# A nanobody against a Bacillota DinB-like protein

The target is a DinB-like domain-containing protein from Bacillota.

Target sequence: MRRYKQRGIIMKENILFQLDMCWQLYLYHMNDLKEAEALWVFNSSGLQVYKQEEGWCIDWPETESYESGPPSIAWTLWHIIYWWSTALDYNFDKGTLKKEDIPWPGSVEKAKATINFLHDKWVSYLIDLSDADYLSKQYAKWPLSDRNFSDTALWLNGELMKNAAEIGYGRFLYRTCAK

Starting nanobody, numbered sequentially along the chain: QVQLVESGGGLVQPGGSLRLSCAASGSNSIRGRVGWYRQAPGKQRELVAHILSPGSTDYADSVKGRFTISRDNAKNTVYLQMNSLKPEDTAVYYCNERHRRYDSSTGRIVEAYNSWGQGTQVTVSS

This is the structural model for those sequences.
Amino acid sequence: MRRYKQRGIIMKENILFQLDMCWQLYLYHMNDLKEAEALWVFNSSGLQVYKQEEGWCIDWPETESYESGPPSIAWTLWHIIYWWSTALDYNFDKGTLKKEDIPWPGSVEKAKATINFLHDKWVSYLIDLSDADYLSKQYAKWPLSDRNFSDTALWLNGELMKNAAEIGYGRFLYRTCAK
Amino acid sequence: QVQLVESGGGLVQPGGSLRLSCAASGSNSIRGRVGWYRQAPGKQRELVAHILSPGSTDYADSVKGRFTISRDNAKNTVYLQMNSLKPEDTAVYYCNERHRRYDSSTGRIVEAYNSWGQGTQVTVSS
Repeated sequence: MRRYKQRGIIMKENILFQLDMCWQLYLYHMNDLKEAEALWVFNSSGLQVYKQEEGWCIDWPETESYESGPPSIAWTLWHIIYWWSTALDYNFDKGTLKKEDIPWPGSVEKAKATINFLHDKWVSYLIDLSDADYLSKQYAKWPLSDRNFSDTALWLNGELMKNAAEIGYGRFLYRTCAK
Repeated sequence: QVQLVESGGGLVQPGGSLRLSCAASGSNSIRGRVGWYRQAPGKQRELVAHILSPGSTDYADSVKGRFTISRDNAKNTVYLQMNSLKPEDTAVYYCNERHRRYDSSTGRIVEAYNSWGQGTQVTVSS
């Protein structure tokens, strides 16, 4: 009686399945998202993206406070760009990217294009990594250190689910509170 | 969709070096695995080196230690540094990108595209 080597295959496939679930929820909430909706904040102190003379800037809190209220959807989109770009850089490239190097792209449509590119690149990496790579610490330098890459991949799925839910909730607030 | 253009080929003496470039253009970037292939007259096209999307590399035995494949994501370019060239390295060199994706409807990994450049000639003449 022979067991096939399905354990490694199941791990990668489950990570990809969960990522795709999160991705489909993200796409759902991004459908027909408008600029005014994306830039809206419930409270004027909410984390935001804003234009300055040299380009777009983003808020980066030293601490989080519930009195500030939720961030704008645009800030949440920037946050997705931030952690995916940082994970790709630190785990698979030079590890030199700083948050100051990651601007708000300038519009919802440009942010969608950037996030689509990051998603495709990340999925390509997940597909190409071997079972041994998933169990290795070699590609697990950010955001989790001293753990296997599989934990990093699962953590990033969690980040995407969280941010997708935040986008959806922000749209509900906009439709009920900004009108 | 990616458009691939090779450059850097030419005529070189045995022992010399060349660096081939494979550049992507258009609205998209290189996202998948990239391979350099070569085809000598009357022979089948063979893999020389590839770089996987995460950056790991592999080489044909005939070029190990002499050729180096690398990628510069900022320039959308993959390079093949060819050192210690031999007459048997004479061939047309092709760049290839293979991109796979996750198909939500089937739950399977599928090929999204398989793109080839037009090739660049390398001639090592004694």

All structures and binding outcomes here are predictions from modeled interfaces, not measurements.

## CDR1 and its neighbors

The first trial changes the nanobody's Arg31 to Leu, and the variant is predicted to bind more tightly. In CDR1, Arg31 forms a salt bridge with target Asp120 and a backbone hydrogen bond to target Ser124. Leucine makes no persistent contact, but the neighboring binder residue Ile30 now rests against target Phe117 and Tyr125. The gain may therefore come from the loop settling against these aromatic rings. This variant becomes the baseline.

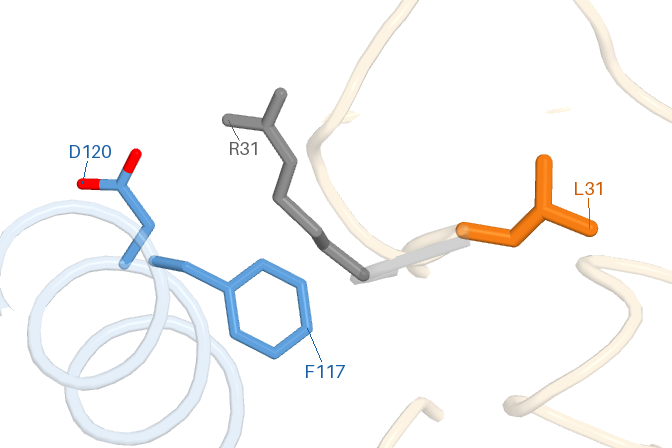
Arg31 to Leu near target Phe117 and Asp120, with the old side chain in gray, the new one in orange and target residues in blue. Only one of the repeated predictions is pictured each time, with dashes for its possible hydrogen bonds; only those that persist from model to model count as bonds in the text.

Trial 2 combines Gly32 to Tyr, Leu52 to Ile, Ser53 to Thr and Arg101 to Tyr. Computed binding goes down sharply, and the model finds no reliable placement for the nanobody. In the baseline, Gly32 and Arg101 only graze the target, while Leu52 lies against target Asp128 and Ser53 hydrogen-bonds to target Ser124 and Asp128. A ring replacing glycine or added branching in CDR2 could crowd this area, but the effects cannot be separated.

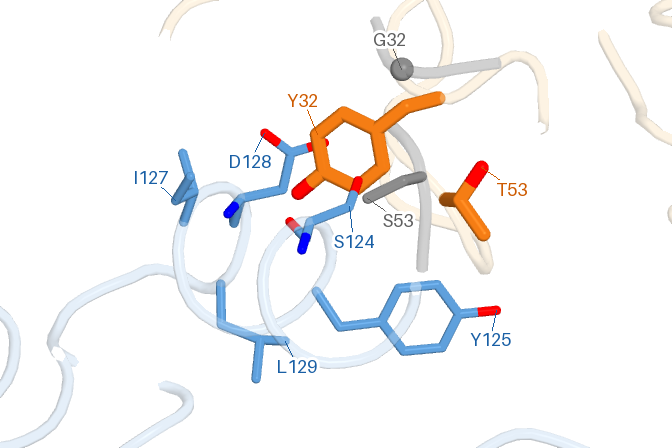
Ser53 to Thr and Gly32 to Tyr, overlaid on the earlier pose near target Ser124, Tyr125 and Asp128.

## The tip of CDR2

With Pro54 to Ser, trial 3 scores far below the baseline. The proline nestles among target Phe92, Tyr125, Asp128 and Leu129, a largely hydrophobic patch. Serine trades all this for a backbone hydrogen bond to target Tyr139, and contacts shift across the loops, bringing binder Arg100 near the similarly charged target Lys12. Proline probably both fills the patch and holds the loop in shape.

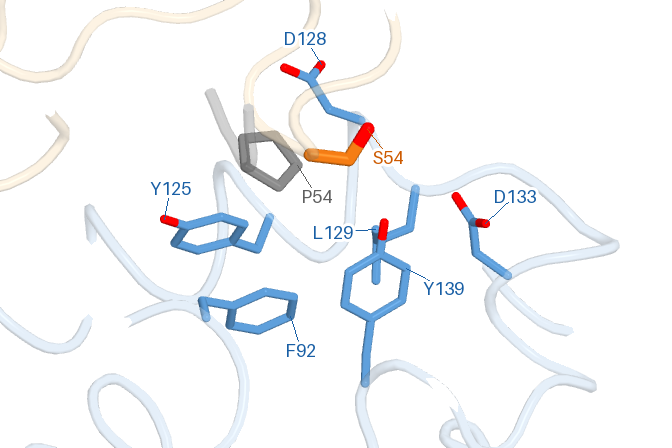
Pro54 to Ser among target Phe92, Tyr125, Leu129 and Tyr139.

Trial 4 introduces Ser29 to Asp, Ser53 to Lys, Pro54 to Ile and Ser104 to Thr, a set computed to be strongly unfavorable. No dependable pose emerges. The set removes the proline, puts a long side chain at closely held position 53, and adds negative charge where Ser29 brushes target Asp120. It also alters Ser104, which hydrogen-bonds to target Asp20. Any of these could contribute.

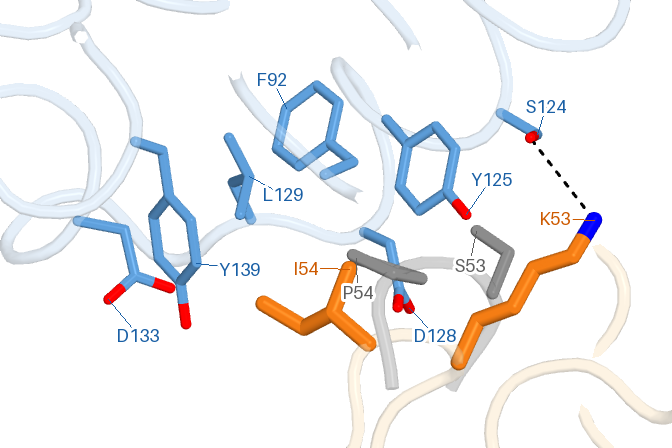
Pro54 to Ile and Ser53 to Lys near target Phe92, Ser124, Tyr125 and Asp128.

Ser53 to Asn, alone in trial 5, is predicted to bind much more weakly. Asparagine still hydrogen-bonds to target Ser124, but loses serine's bonds to that residue's backbone and to target Asp128. Binder Ile30 also leaves target Phe117 and Tyr125, and Leu52 leaves target Asp128. The larger amide seems to disturb the seating of both CDR1 and CDR2.

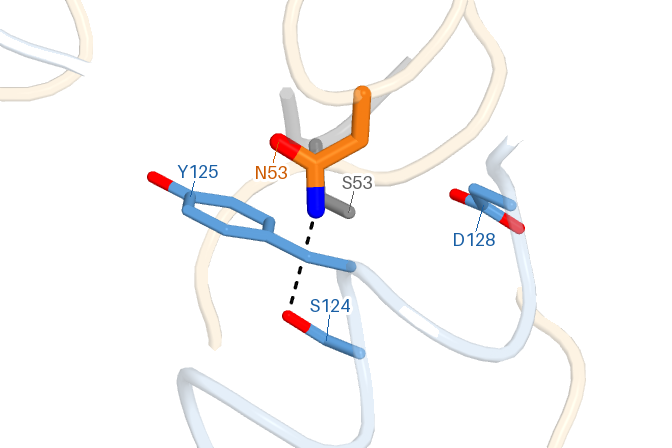
Ser53 to Asn beside target Ser124, Tyr125 and Asp128.

## CDR3 and the target's helices

Trial 6 takes Tyr102 to Trp, and computed binding goes up. The CDR3 tyrosine lies across Leu16, Phe17 and Asp20 on a target helix. Tryptophan keeps these contacts and also reaches target Glu13, so its broader ring plausibly buries more of the helix face. Trp102 joins the baseline.

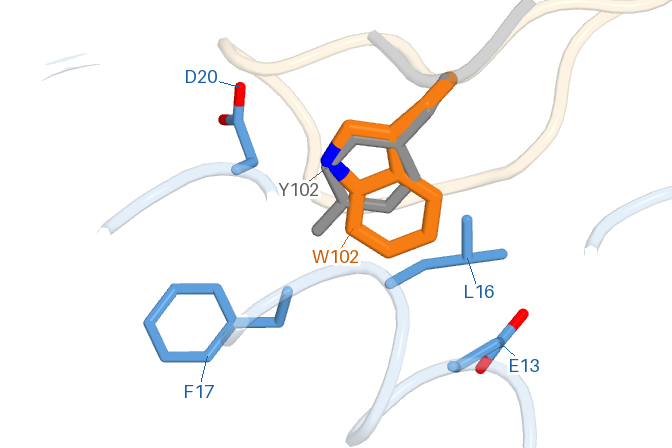
Tyr102 to Trp against target Glu13, Leu16, Phe17 and Asp20.

Val34 to Thr, Ser53 to Ala, Arg101 to Ile and Asn114 to Asp come together in trial 7, which scores above the baseline. Ala53 gives up serine's side-chain hydrogen bonds but fits against target Ser124, Tyr125 and Asp128, with backbone hydrogen bonds to the latter two. Positions 34 and 114 stay off the target, and 101 still only skims target Ile127.

Elsewhere, binder Ser29 and Leu31 take over target Phe117 from Ile30, Leu31 also meets target Lys121, and Arg100 loses a hydrogen bond to the backbone of target Ile127. No single mutation can be credited, though the serine hydroxyl appears dispensable. All four are carried forward.

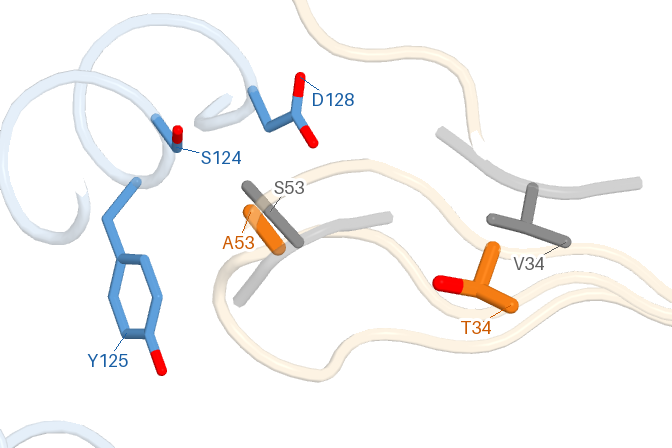
Ser53 to Ala and Val34 to Thr, shown with target Ser124, Tyr125 and Asp128.

In trial 8, Ile109 to Leu is computed to be highly unfavorable. This CDR3 isoleucine spans target Leu16 and Ile127, whereas leucine keeps only Ile127. The two side chains have the same size and similar hydrophobicity, so the position of the branch likely decides whether both target residues can be reached.

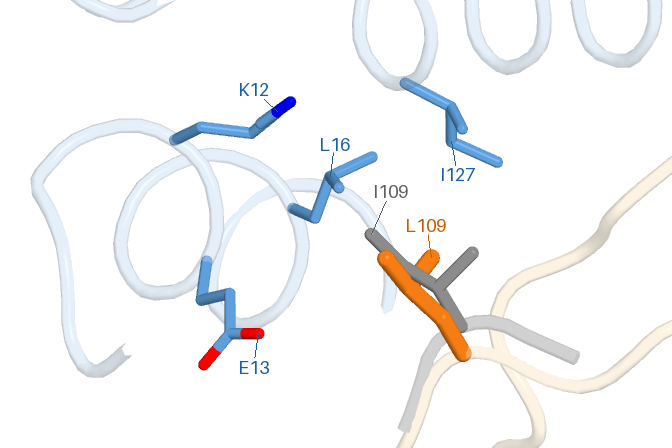
Ile109 to Leu near target Leu16 and Ile127.

## Around target Phe117, Ser124 and Asp128

Trial 9 makes Leu31 to Phe, Leu52 to Thr, Ala53 to Met and His99 to Gln, and the result is predicted to bind more weakly. Phe31 loses leucine's hold on target Phe117 and Lys121, although binder Ile30 moves in. Thr52 hardly reaches target Asp128, and Met53 keeps alanine's packing but loses the backbone hydrogen bond to target Tyr125. The hydrogen bonds from binder His99 to target Ser124 and from framework Asn73 to target Asp93 also disappear. Several modest losses may be adding up.

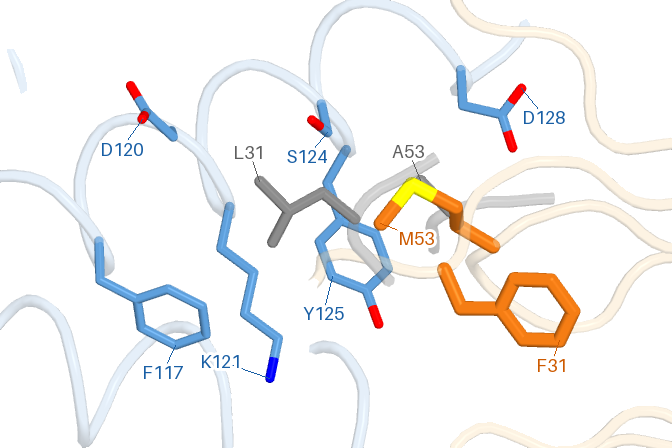
Ala53 to Met and Leu31 to Phe near target Phe117, Lys121, Tyr125 and Asp128.

Leu31 to Ala, in trial 10, sends computed binding down steeply. Alanine only brushes target Ser124 and no longer reaches target Phe117 or Lys121, while binder Ser29 also comes off Phe117. In this baseline, leucine appears to anchor CDR1 on the aromatic ring and the lysine's hydrocarbon stem, which a methyl group is too short to do.

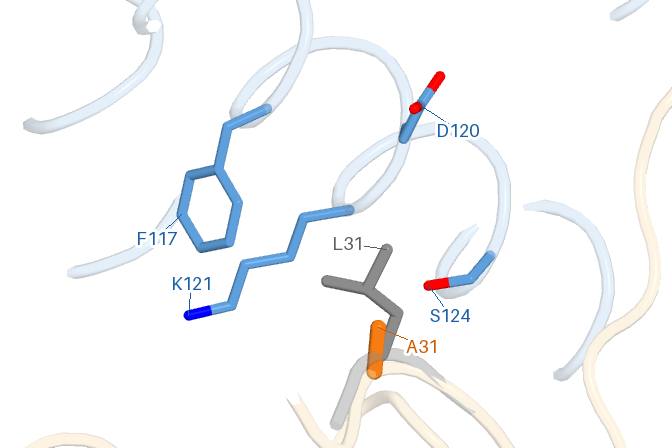
Leu31 to Ala, shown with target Phe117, Lys121 and Ser124.

Trial 11 changes Leu52 to Tyr and leaves predicted binding essentially unchanged. Either side chain leans on target Asp128, though the variant lacks the hydrogen bond from binder Asn73 to target Asp93. There seems to be room for a ring here but no net benefit, and the baseline keeps leucine.

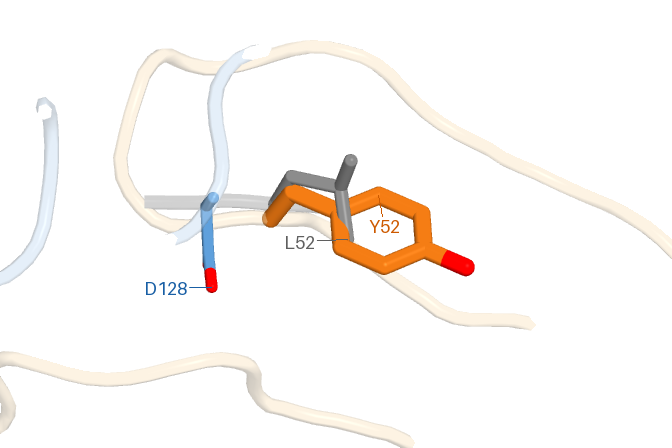
Leu52 to Tyr beside target Asp128.

## Contacts along CDR3 and CDR2

Trial 12 brings Gly32 to Ser, Thr34 to Val, Arg100 to Lys and Trp102 to Tyr, and scores below the baseline. Lys100 still lies on target Ile127 but lacks arginine's salt bridge to target Asp128. Tyr102 gives up target Glu13, undoing the gain of trial 6. Positions 32 and 34 make little or no contact, yet CDR1 shifts, with Ile30 replacing Leu31 on target Phe117 and Lys121. The CDR3 losses are plausible causes, but neither is isolated here.

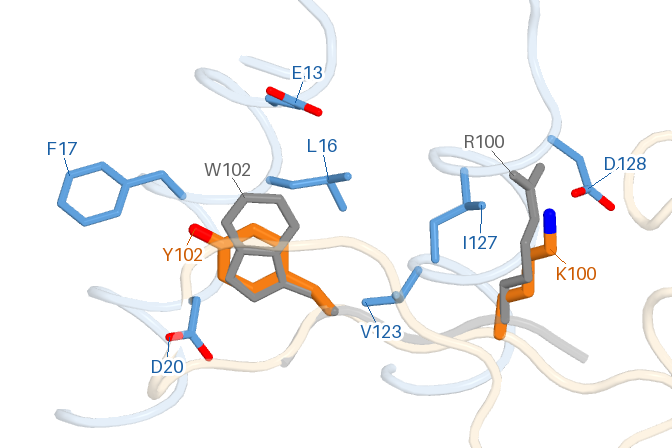
Trp102 to Tyr and Arg100 to Lys near target Glu13, Leu16, Ile127 and Asp128.

For Pro54 to Val, trial 13 predicts far weaker binding. Valine touches the same target residues as proline, namely Phe92, Tyr125, Asp128 and Leu129, but binder Leu52 and Ala53 no longer sit against target Asp128. Hydrophobic contact alone thus seems insufficient, and proline's constraint on the backbone probably positions its neighbors.

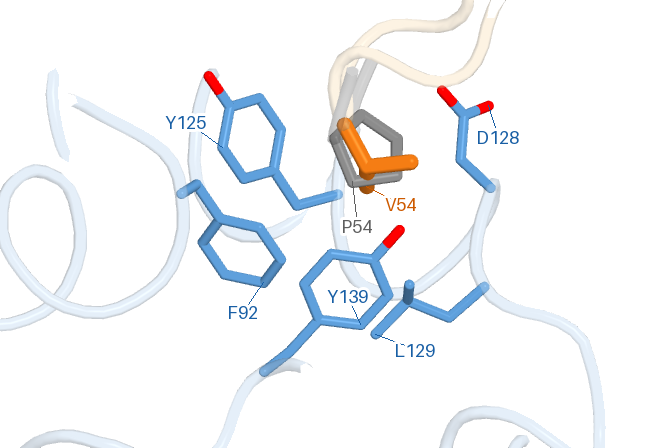
Pro54 to Val among target Phe92, Tyr125, Asp128 and Leu129.

Ile101 to Asn, in trial 14, is computed to be unfavorable. Both residues make only glancing contact with target Ile127, so the contacts do not explain the difference.

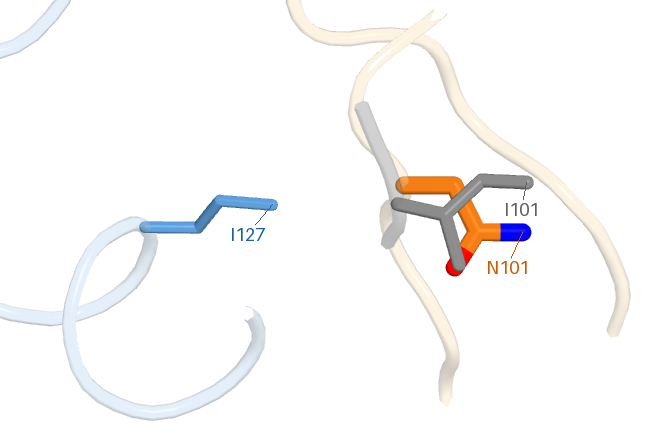
Ile101 to Asn near target Ile127.

Trial 15 combines Ser29 to Tyr, Pro54 to Ile, Arg100 to Asn and Trp102 to Arg. It scores well below the baseline by a wide margin and yields no trustworthy pose. Along with adding bulk beside target Phe117, it removes the CDR2 proline, the charge paired with target Asp128 and the ring covering target Leu16 and Phe17. Losing several supports at once is a likely explanation.

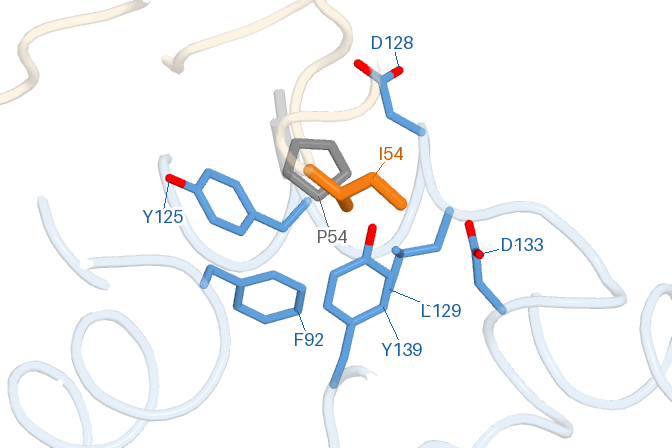
Pro54 to Ile, overlaid on the earlier pose near target Phe92, Tyr125 and Leu129.

## The whole interface

The best design is the baseline reached in trial 7, carrying Arg31 to Leu, Val34 to Thr, Ser53 to Ala, Arg101 to Ile, Tyr102 to Trp and Asn114 to Asp. It is predicted to bind much more tightly than the starting nanobody, and its modeled interface is moderately confident.

Final sequence: QVQLVESGGGLVQPGGSLRLSCAASGSNSILGRTGWYRQAPGKQRELVAHILAPGSTDYADSVKGRFTISRDNAKNTVYLQMNSLKPEDTAVYYCNERHRIWDSSTGRIVEAYDSWGQGTQVTVSS

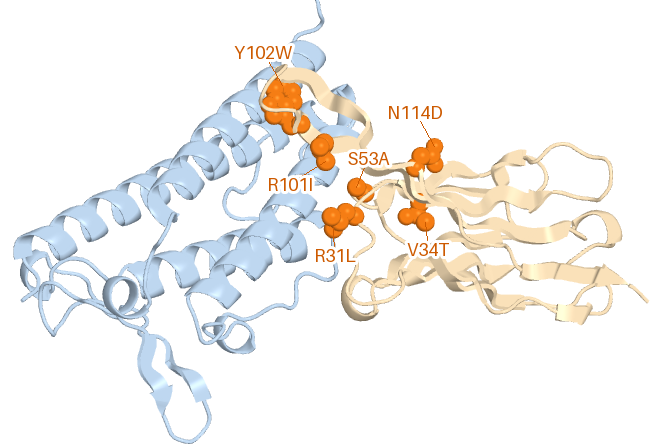
The final complex, with the target in pale blue, the binder in pale orange and side chains that differ from the start as orange spheres.

The predictions favor closely fitted hydrophobic side chains on this mostly helical surface. The best-supported binder choices are Leu31 against target Phe117 and Lys121, Pro54 in the patch around target Phe92, Tyr125 and Leu129, the broad Trp102 ring across target Glu13, Leu16, Phe17 and Asp20, and the beta-branched Ile109 between target Leu16 and Ile127.

At binder position 53, the predictions favor a small residue, alanine or serine, that lets the backbone hydrogen-bond to the target. Position 52 accepts leucine or tyrosine, and 101 prefers isoleucine to asparagine. The salt bridge from binder Arg100 to target Asp128 looks worth keeping, as do the hydrogen bonds from His99 to target Ser124 and Ser104 to target Asp20, though none is tested alone.

The predictions argue against replacing Pro54, enlarging position 53 or shrinking Leu31, and against assuming that a conservative swap such as Ile109 to Leu preserves the fit.